Nanobody design against small ribosomal subunit protein bS16

The target is small ribosomal subunit protein bS16 from Candidatus Tremblaya phenacola.

Target sequence: MLTIRFTRRGARNIPFYNIVVADSRSKRDGKFIEKIGFYEPINKAIMVDTERLGFWVSSGALASCAVLKVIKRLRVKHGSQLGNNND

Starting nanobody, numbered sequentially along the chain: DVQLVESGGGLVQAGGSLRVSCAASGRSISRYDTGWFRQAPGKEREFVAAILWLGNSTYYADSVKGRFTISRDSAKNTVYLQMNSLKPEDTAVYYCAADSPGIGGDLDEEKGYAYWGQGTQVTVSS

Modelled complex:
């Protein structure tokens, strides 16, 4: 089963995470299939390749609760910038 | 299966500038994190700078912050390190590195990268 989850990538004094597609049986920081985004909590930087996200979700990959929370924050930020678009 | 070739090294006087390049073949660098490391004689290889595969987020070692700039040109599949205000302690062999799927480790660690170039010598004279 495929999952979409965080892996730690970190830098000096900066927590940082990749958003990856991986087999659910793989270790958190182990082998993965594709990087589709990243999350840098200190700078509140969130980048997700939405085309690749859509492809993997439509292929049956399940996003972790942590990733869904971050994606929801991205949709809220985007919606605030664009006003009353679809949620 | 990615090959990295550094170039642009040379001899420069203190206070000068130099631009080193990391040309990649076999894979697009826009899909991988790329980092620069350096190793002076008798010292451990140390992190210099990194640029993330997505967006333009960059990270620098404290010793080079404000003086060095990492950038990339996806069309040429090349990552650059612009080095300004060079000091004799910047003298080292500069290595380009790229990650791969499944690589662990942090951006500022050697184990965070799977592919390495041969290195290019930068010498800063006083």
């Amino acid at each position: 089963m495929l999952t979409i989850r965080f892996t730690r990538r970190g830098a000096r004094n900066i927590p940082f995470y990749n958003i990856v597609v991986a087999d659910s049986r793989s270790k958190r920081d182990g082998k993965f299939i594709e990087k589709i985004g990243f999350y840098e909590p200190i700078n509140k930087a969130i980048m997700v390749d939405t085309e690749r996200l859509g492809f993997w979700v439509s292929s049956g990959a399940l996003a972790s609760c942590a990733v869904l929370k971050v994606i929801k924050r991205l949709r809220v930020k985007h919606g605030s910038q664009l006003g009353n678009n679809n949620d | 299966d990615v090959q990295l070739v550094e170039s642009g090294g040379g001899l420069v006087q203190a206070g000068g500038s130099l631009r080193v390049s990391c040309a990649a073949s076999g894979r697009s660098i826009s899909r991988y994190d790329t980092g620069w490391f350096r190793q002076a004689p008798g010292k451990e290889r140390e992190f210099v700078a990194a640029i993330l595969w997505l967006g333009n987020s960059t990270y620098y070692a404290d010793s080079v912050k404000g003086r060095f700039t990492i950038s990339r040109d996806s069309a040429k599949n090349t990552v650059y390190l612009q080095m300004n205000s060079l000091k004799p302690e910047d003298t080292a062999v500069y290595y380009c590195a790229a990650d791969s799927p499944g690589i662990g480790g942090d951006l500022d660690e050697e184990k965070g990268y799977a592919y390495w170039g041969q290195g290019t010598q930068v010498t800063v004279s006083s």

All structures and binding outcomes described here come from computation, and none has been measured.

Step 1. The starting nanobody, which serves as the template, receives D33R+L54W+Y59N+G105W, and predicted affinity decreases. The edits reverse a charge in CDR1, shrink an aromatic side chain in CDR2 and add tryptophans to CDR2 and CDR3. Neither design settles into a reliable position on the target, so contacts cannot explain the loss. The edits are dropped.

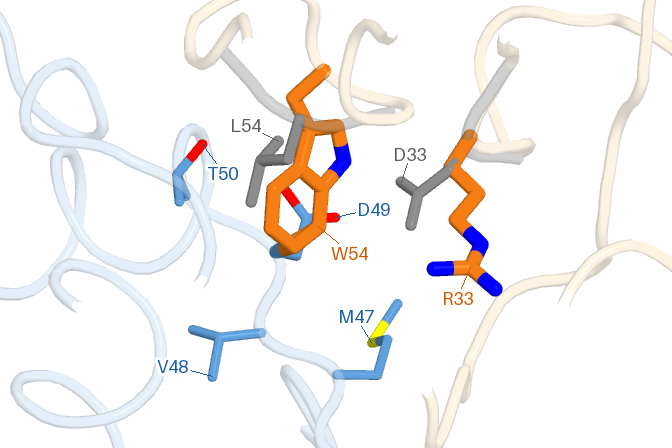
Binder edits L54W and D33R near target M47, V48, D49 and T50, with the old binder laid onto the new pose, old side chains in gray, new ones in orange and target residues in blue. Here and below, any dashes link polar atoms that lie close in one sampled model; some don't hold up in repeat predictions, and the text doesn't count them.

Step 2. With Y32G+L107I, predicted affinity is about the same. The binder loses an aromatic ring in CDR1 and exchanges one branched hydrocarbon for another in CDR3. Its placement remains uncertain, and the template stays.

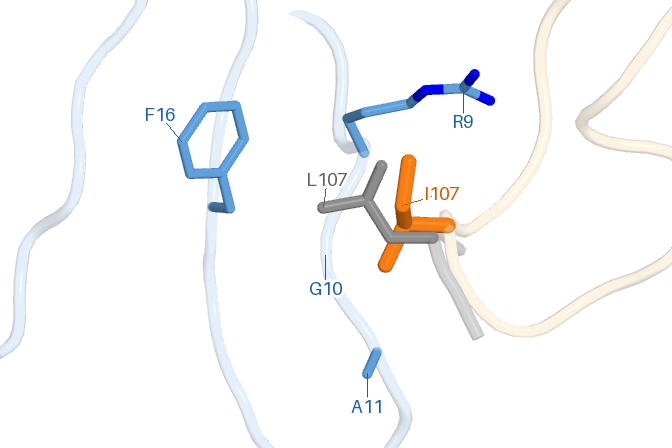
Binder edit L107I with target R9, G10, A11 and F16.

Step 3. D99E leaves the modelled interaction about as strong as before. The longer acidic side chain in CDR3 forms salt bridges with target R9 and K35, whereas the template has no dependable contacts to compare. The charges are complementary, but the pairing brings no clear gain and the edit is not kept.

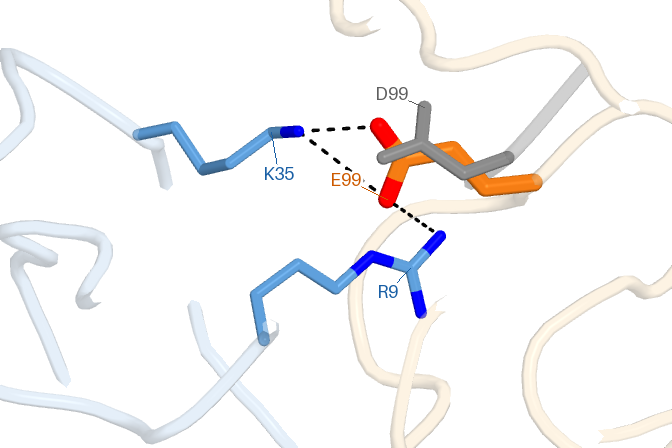
Binder edit D99E with target R9 and K35.

Step 4. L107I, now on its own, performs on a par with the template in silico. The backbone of binder I107 hydrogen-bonds to the backbone of target G10, placing CDR3 beside a target loop. Such a bond does not directly involve the side chain and says little in favor of isoleucine. The template is unchanged.

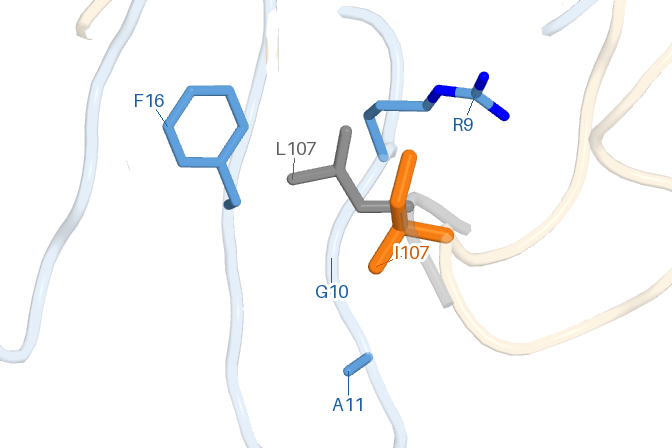
Binder edit L107I with target R9, G10, A11 and F16.

Step 5. Predicted affinity is lower for L52F+G102V+G105S+L107Y. Aromatic rings enter CDR2 and CDR3, and two CDR3 glycines acquire side chains. Losing glycine may restrict the shapes the loop can adopt, but with no trustworthy placement before or after, the cause stays open. The variant is discarded.

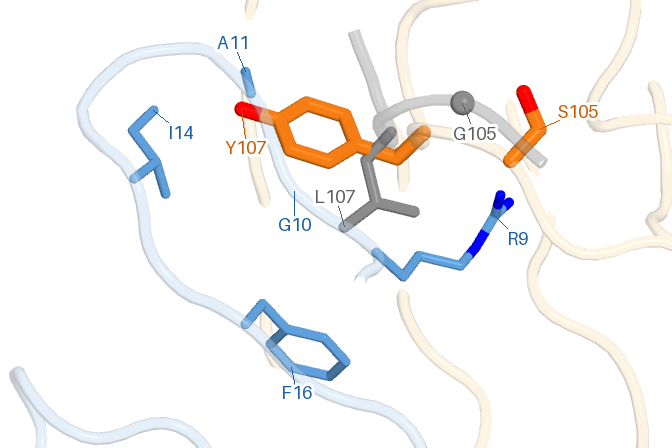
Binder edits L107Y and G105S with target R9, G10, A11, I14 and F16.

Step 6. L54W+L107F outperforms the template in silico. The interface, previously undefined, now shows binder W54 in CDR2 lying against target G37, F38, M47, V48 and D49. In CDR3, F107 rests against target R9, G10, A11 and I14 and makes a backbone hydrogen bond with G10. Broad rings plausibly suit both patches, since glycine leaves room for a close approach and the neighbors offer nonpolar surface. Neither edit is isolated, and both L54W and an aromatic at 107 appeared in unsuccessful combinations earlier, so context seems to matter. This variant becomes the template.

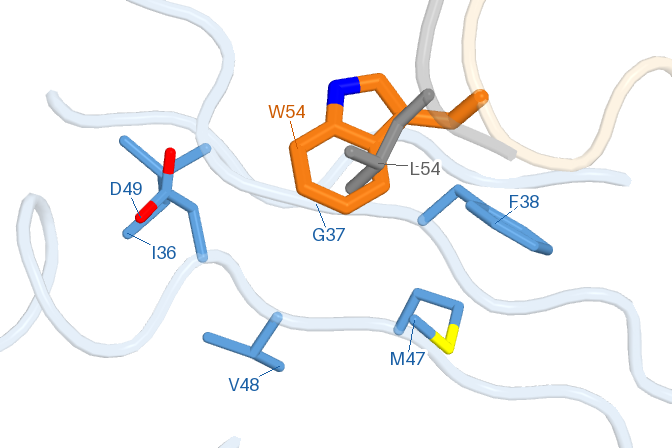
Binder edit L54W with target I36, G37, F38, M47, V48 and D49.

Step 7. S57P+I103H makes no appreciable difference to predicted affinity. In CDR2, proline only grazes target E40, as serine did. In CDR3, a faint contact with target F32 gives way to an equally faint one with R9. Binder W53 gains a hydrogen bond to target N18, and binder P101 meets target F32, but these additions bring no net benefit. The template stays.

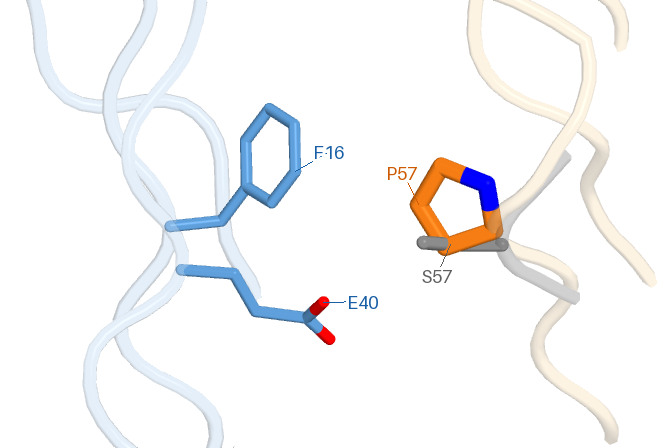
Binder edit S57P with target F16 and E40.

Step 8. The modelled interaction gets much weaker with G55V+D108Y. In the template, binder G55 sits at the edge of target F38, and D108 lies against target A11. The variant can no longer be placed reliably. A branched valine next to W54 may distort the CDR2 turn, or tyrosine may be too bulky at 108, and the two possibilities cannot be separated. Both edits are dropped.

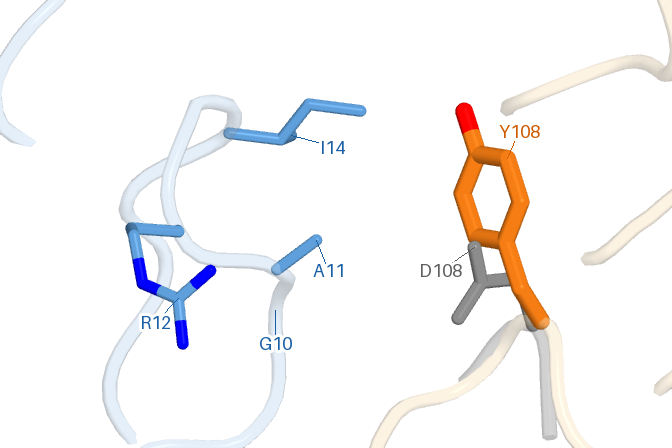
Binder edit D108Y with target G10, A11, R12 and I14.

Step 9. For S57L+G102N, predicted affinity is essentially level with the template. Leucine reaches target F16 and F38, where serine only skimmed E40. Binder N102 brushes target K31, while the glycine it replaces brushed both K31 and F32. The aromatic patch is thus within reach of position 57, although this pair gains nothing by reaching it and is not kept.

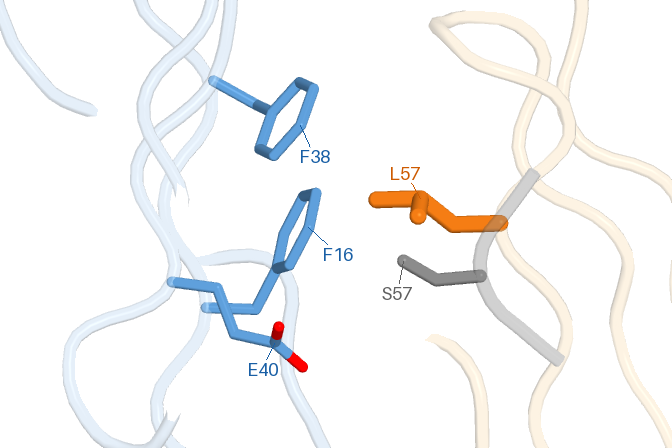
Binder edit S57L with target F16, F38 and E40.

Step 10. W54L+S57P+D106P+F107L underperforms by a wide margin in silico. The binder gives up both rings introduced in step 6, along with D106, which formed a salt bridge with target R8 and a hydrogen bond to the G10 backbone. No dependable interface remains. The result fits a role for the rings as anchors, though the new prolines also constrain the loops and may share responsibility. The template is retained.

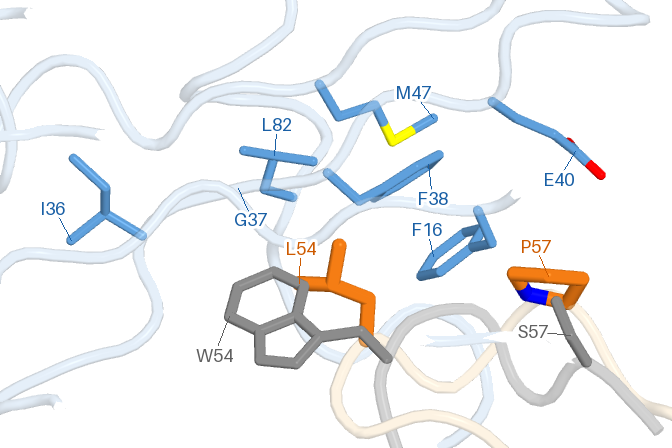
Binder edits W54L and S57P with target F16, I36, G37, F38, E40, M47 and L82.

Step 11. G112T leaves predicted affinity roughly where it was. The glycine in CDR3 used its backbone to hydrogen-bond with target R9, whereas threonine simply lies against that residue, and the backbone of binder I103 picks up a bond to it. Binder W54 gains contact with target K35 and loses V48 and D49. These exchanges appear to balance, and the edit is set aside.

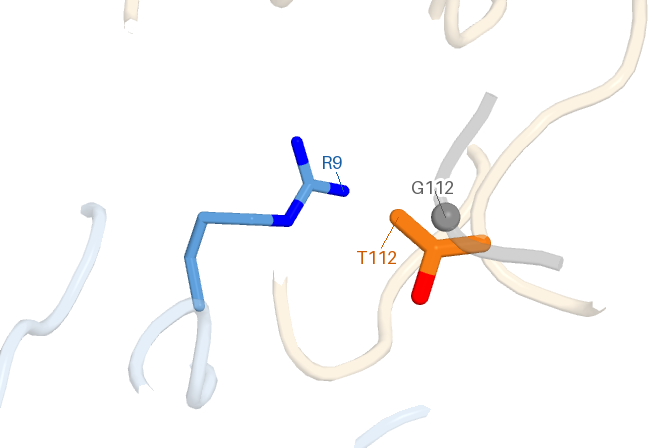
Binder edit G112T with target R9.

Step 12. With S57Y+G102N+I103H+G112T, predicted affinity increases. Binder Y57 spans target F16, F38 and E40, a much fuller contact than serine made. N102, formerly a glycine with only marginal contacts, pairs its backbone with that of target F32. H103 lies against target G30 and K31 and hydrogen-bonds through its backbone to R9, while T112 is left only just in contact with R9. Binder G104 gains backbone bonds with target D29 and G30, and binder G105 with target R8. Against this, binder D33 loses its salt bridge with target K35, and W54 leaves target V48 and D49.

Tyrosine is the only edit not tried before, and its ring suits the target's phenylalanines. However, the CDR3 edits, each present in an earlier neutral variant, may cooperate to fit the loop to the target backbone, so the credit belongs to the set. All are carried into the new template.

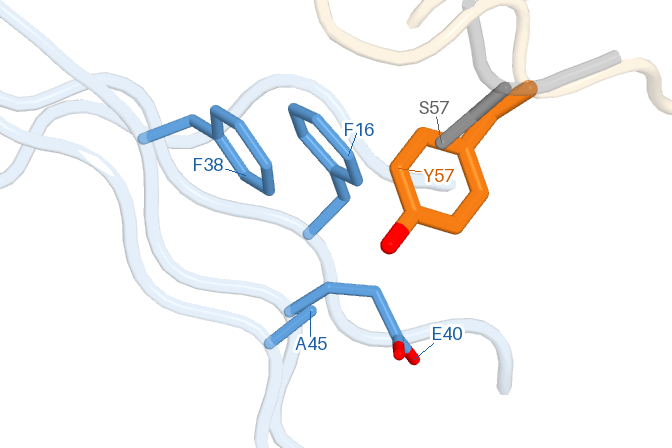
Binder edit S57Y with target F16, F38, E40 and A45.

Step 13. D106K makes the modelled interaction stronger. The aspartate formed a salt bridge with target R8 and a hydrogen bond to the G10 backbone, and lysine keeps only the close contact with G10 and A11. The backbone bond of binder F107 shifts from target G10 to R9, while binder H103 and G105 lose their backbone bonds to target R9 and R8, respectively. The contacts do not readily explain the gain, but this single edit shows that the R8 salt bridge is dispensable in the model. K106 joins the template.

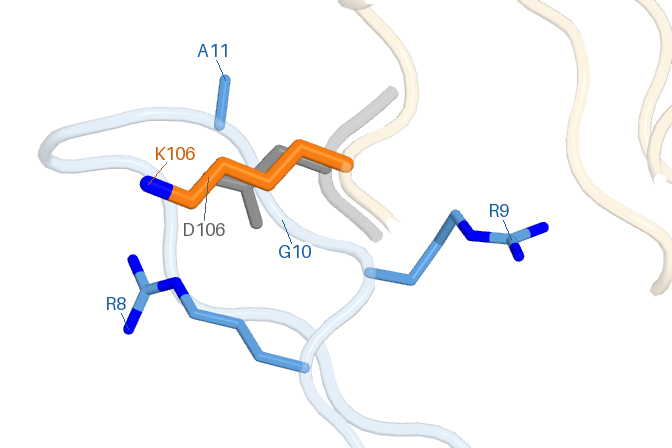
Binder edit D106K with target R8, R9, G10 and A11.

Step 14. Predicted affinity is higher with D99E+S100N. Glutamate preserves the salt bridges that aspartate made with target R9 and K35. Binder N100 has no persistent target contact, where serine grazed F32. Nearby, the side chain of binder N102 now hydrogen-bonds to the backbone of target F32 and I33, and H103 recovers its backbone bond to target R9. The benefit may therefore be indirect, through a better seated CDR3. D99E alone was neutral in step 3, but on a different template, so neither edit can be singled out. Both are kept.

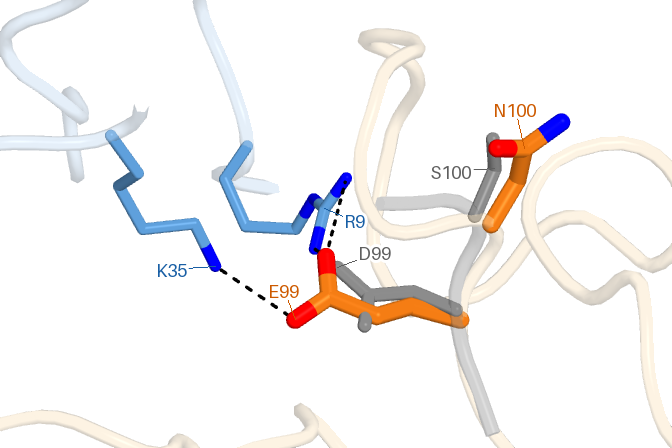
Binder edits D99E and S100N with target R9 and K35.

Step 15. D33T+Y59R+G105L+T112R sharply decreases predicted affinity. In the template, binder D33 now forms salt bridges with target R9 and K35, Y59 covers target I14, the G105 backbone bonds to target R9, and T112 lies at the fringe of that residue. The variant has no reliable placement. Removing an acid and adding arginines near a basic patch is a likely cause, though leucine may also crowd the loop at 105. The edits are rejected.

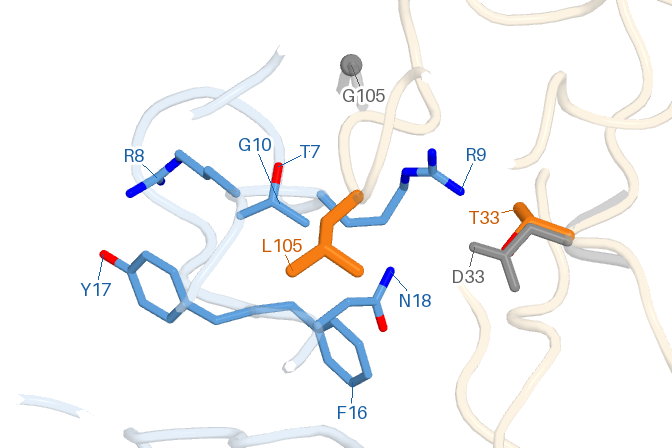
Binder edits G105L and D33T, with the variant laid onto the earlier design's pose, near target T7, R8, R9, G10, F16, Y17 and N18.

Step 16. After T34M, the modelled interaction is about as strong as the template's. Neither threonine nor methionine at this CDR1 position makes lasting contact with the target, which fits the lack of effect. The template keeps T34.

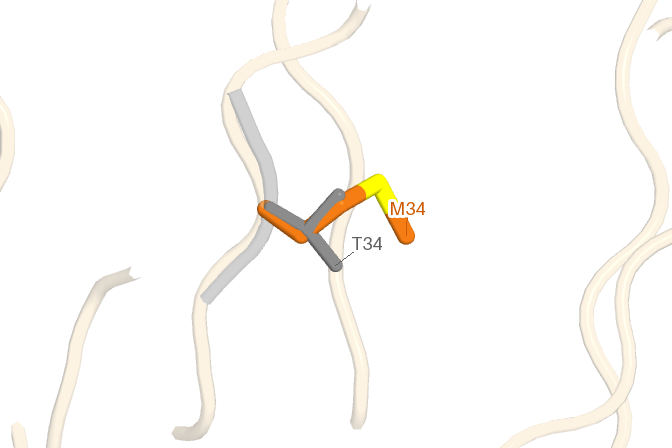
Binder edit T34M, with no target residue close enough to be drawn.

Step 17. S28T+Y57P underperforms in silico. Binder position 28 in CDR1 stays clear of the target with either residue. At 57, proline retains target F16 but loses the contacts that tyrosine made with F38 and E40, which is the likelier cause. Proline was tolerated in step 7, where it replaced a serine that had little contact to lose. Neither edit is adopted.

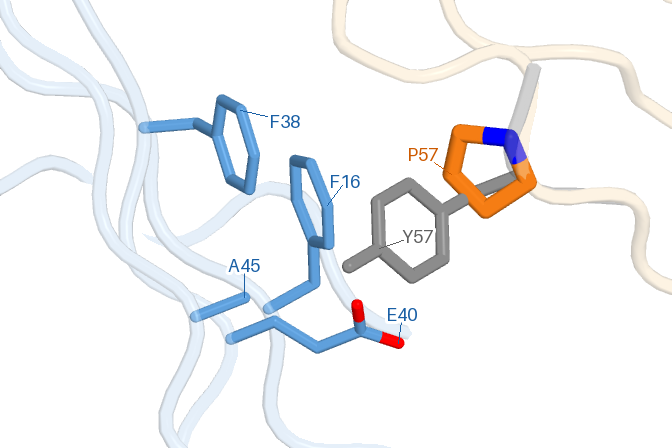
Binder edit Y57P with target F16, F38, E40 and A45.

Step 18. With F107M+D108M, the modelled interaction gets weaker. Binder M107 keeps the backbone bond and close contact with target R9 but no longer covers G10, A11 and I14. M108 touches target A11 just as aspartate did. Binder K106 also comes away from target G10 and A11, and H103 loses its bond to target R9, while W54 gains contact with target F16. A flexible methionine probably supports this part of CDR3 less well than a flat ring, though the lost charge at 108 may contribute. The template stays.

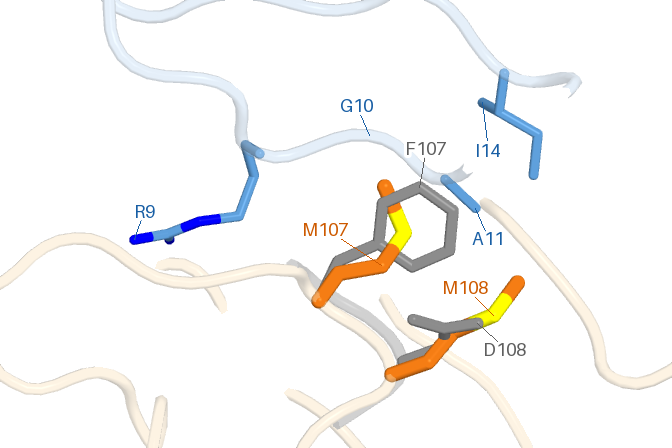
Binder edits F107M and D108M with target R9, G10, A11 and I14.

The best design overall is the template from step 14, which carries L54W+S57Y+D99E+S100N+G102N+I103H+D106K+L107F+G112T. Its predicted affinity is far higher than that of the starting nanobody, and its interface is modelled with confidence.

Final sequence: DVQLVESGGGLVQAGGSLRVSCAASGRSISRYDTGWFRQAPGKEREFVAAILWWGNYTYYADSVKGRFTISRDSAKNTVYLQMNSLKPEDTAVYYCAAENPNHGGKFDEEKTYAYWGQGTQVTVSS

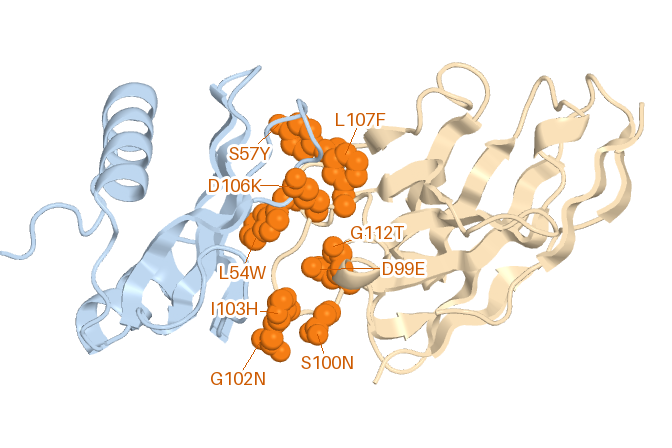
The whole final complex, with the target in pale blue, the binder in pale orange and side chains that differ from the start as orange spheres.

Against this target, the predictions favor aromatic side chains at binder positions 54, 57 and 107, although each arrived together with other edits. W54 covers target K35 through F38 and M47, Y57 covers target F16, F38 and E40, and F107 covers target R9 through A11 and I14. Binder L52, W53 and Y59 extend this surface over target R9, F16, K35 and I14.

They also favor acids at binder positions 33 and 99, facing target R9 and K35, and a CDR3 that can hydrogen-bond along the target's loops. Binder N102 supplies an amide for the backbone of target F32 and I33, H103 rests against target G30 and K31, and the glycines at 104 and 105 offer their backbones to target G30 and R9. At binder position 106, lysine is preferred to aspartate even at the cost of a salt bridge.

The changes to avoid, all judged from combined edits, are replacing the aromatic anchors with aliphatic residues or proline, trading acidity for positive charge near target R9 and K35, and adding bulk at binder G55, G105 or D108.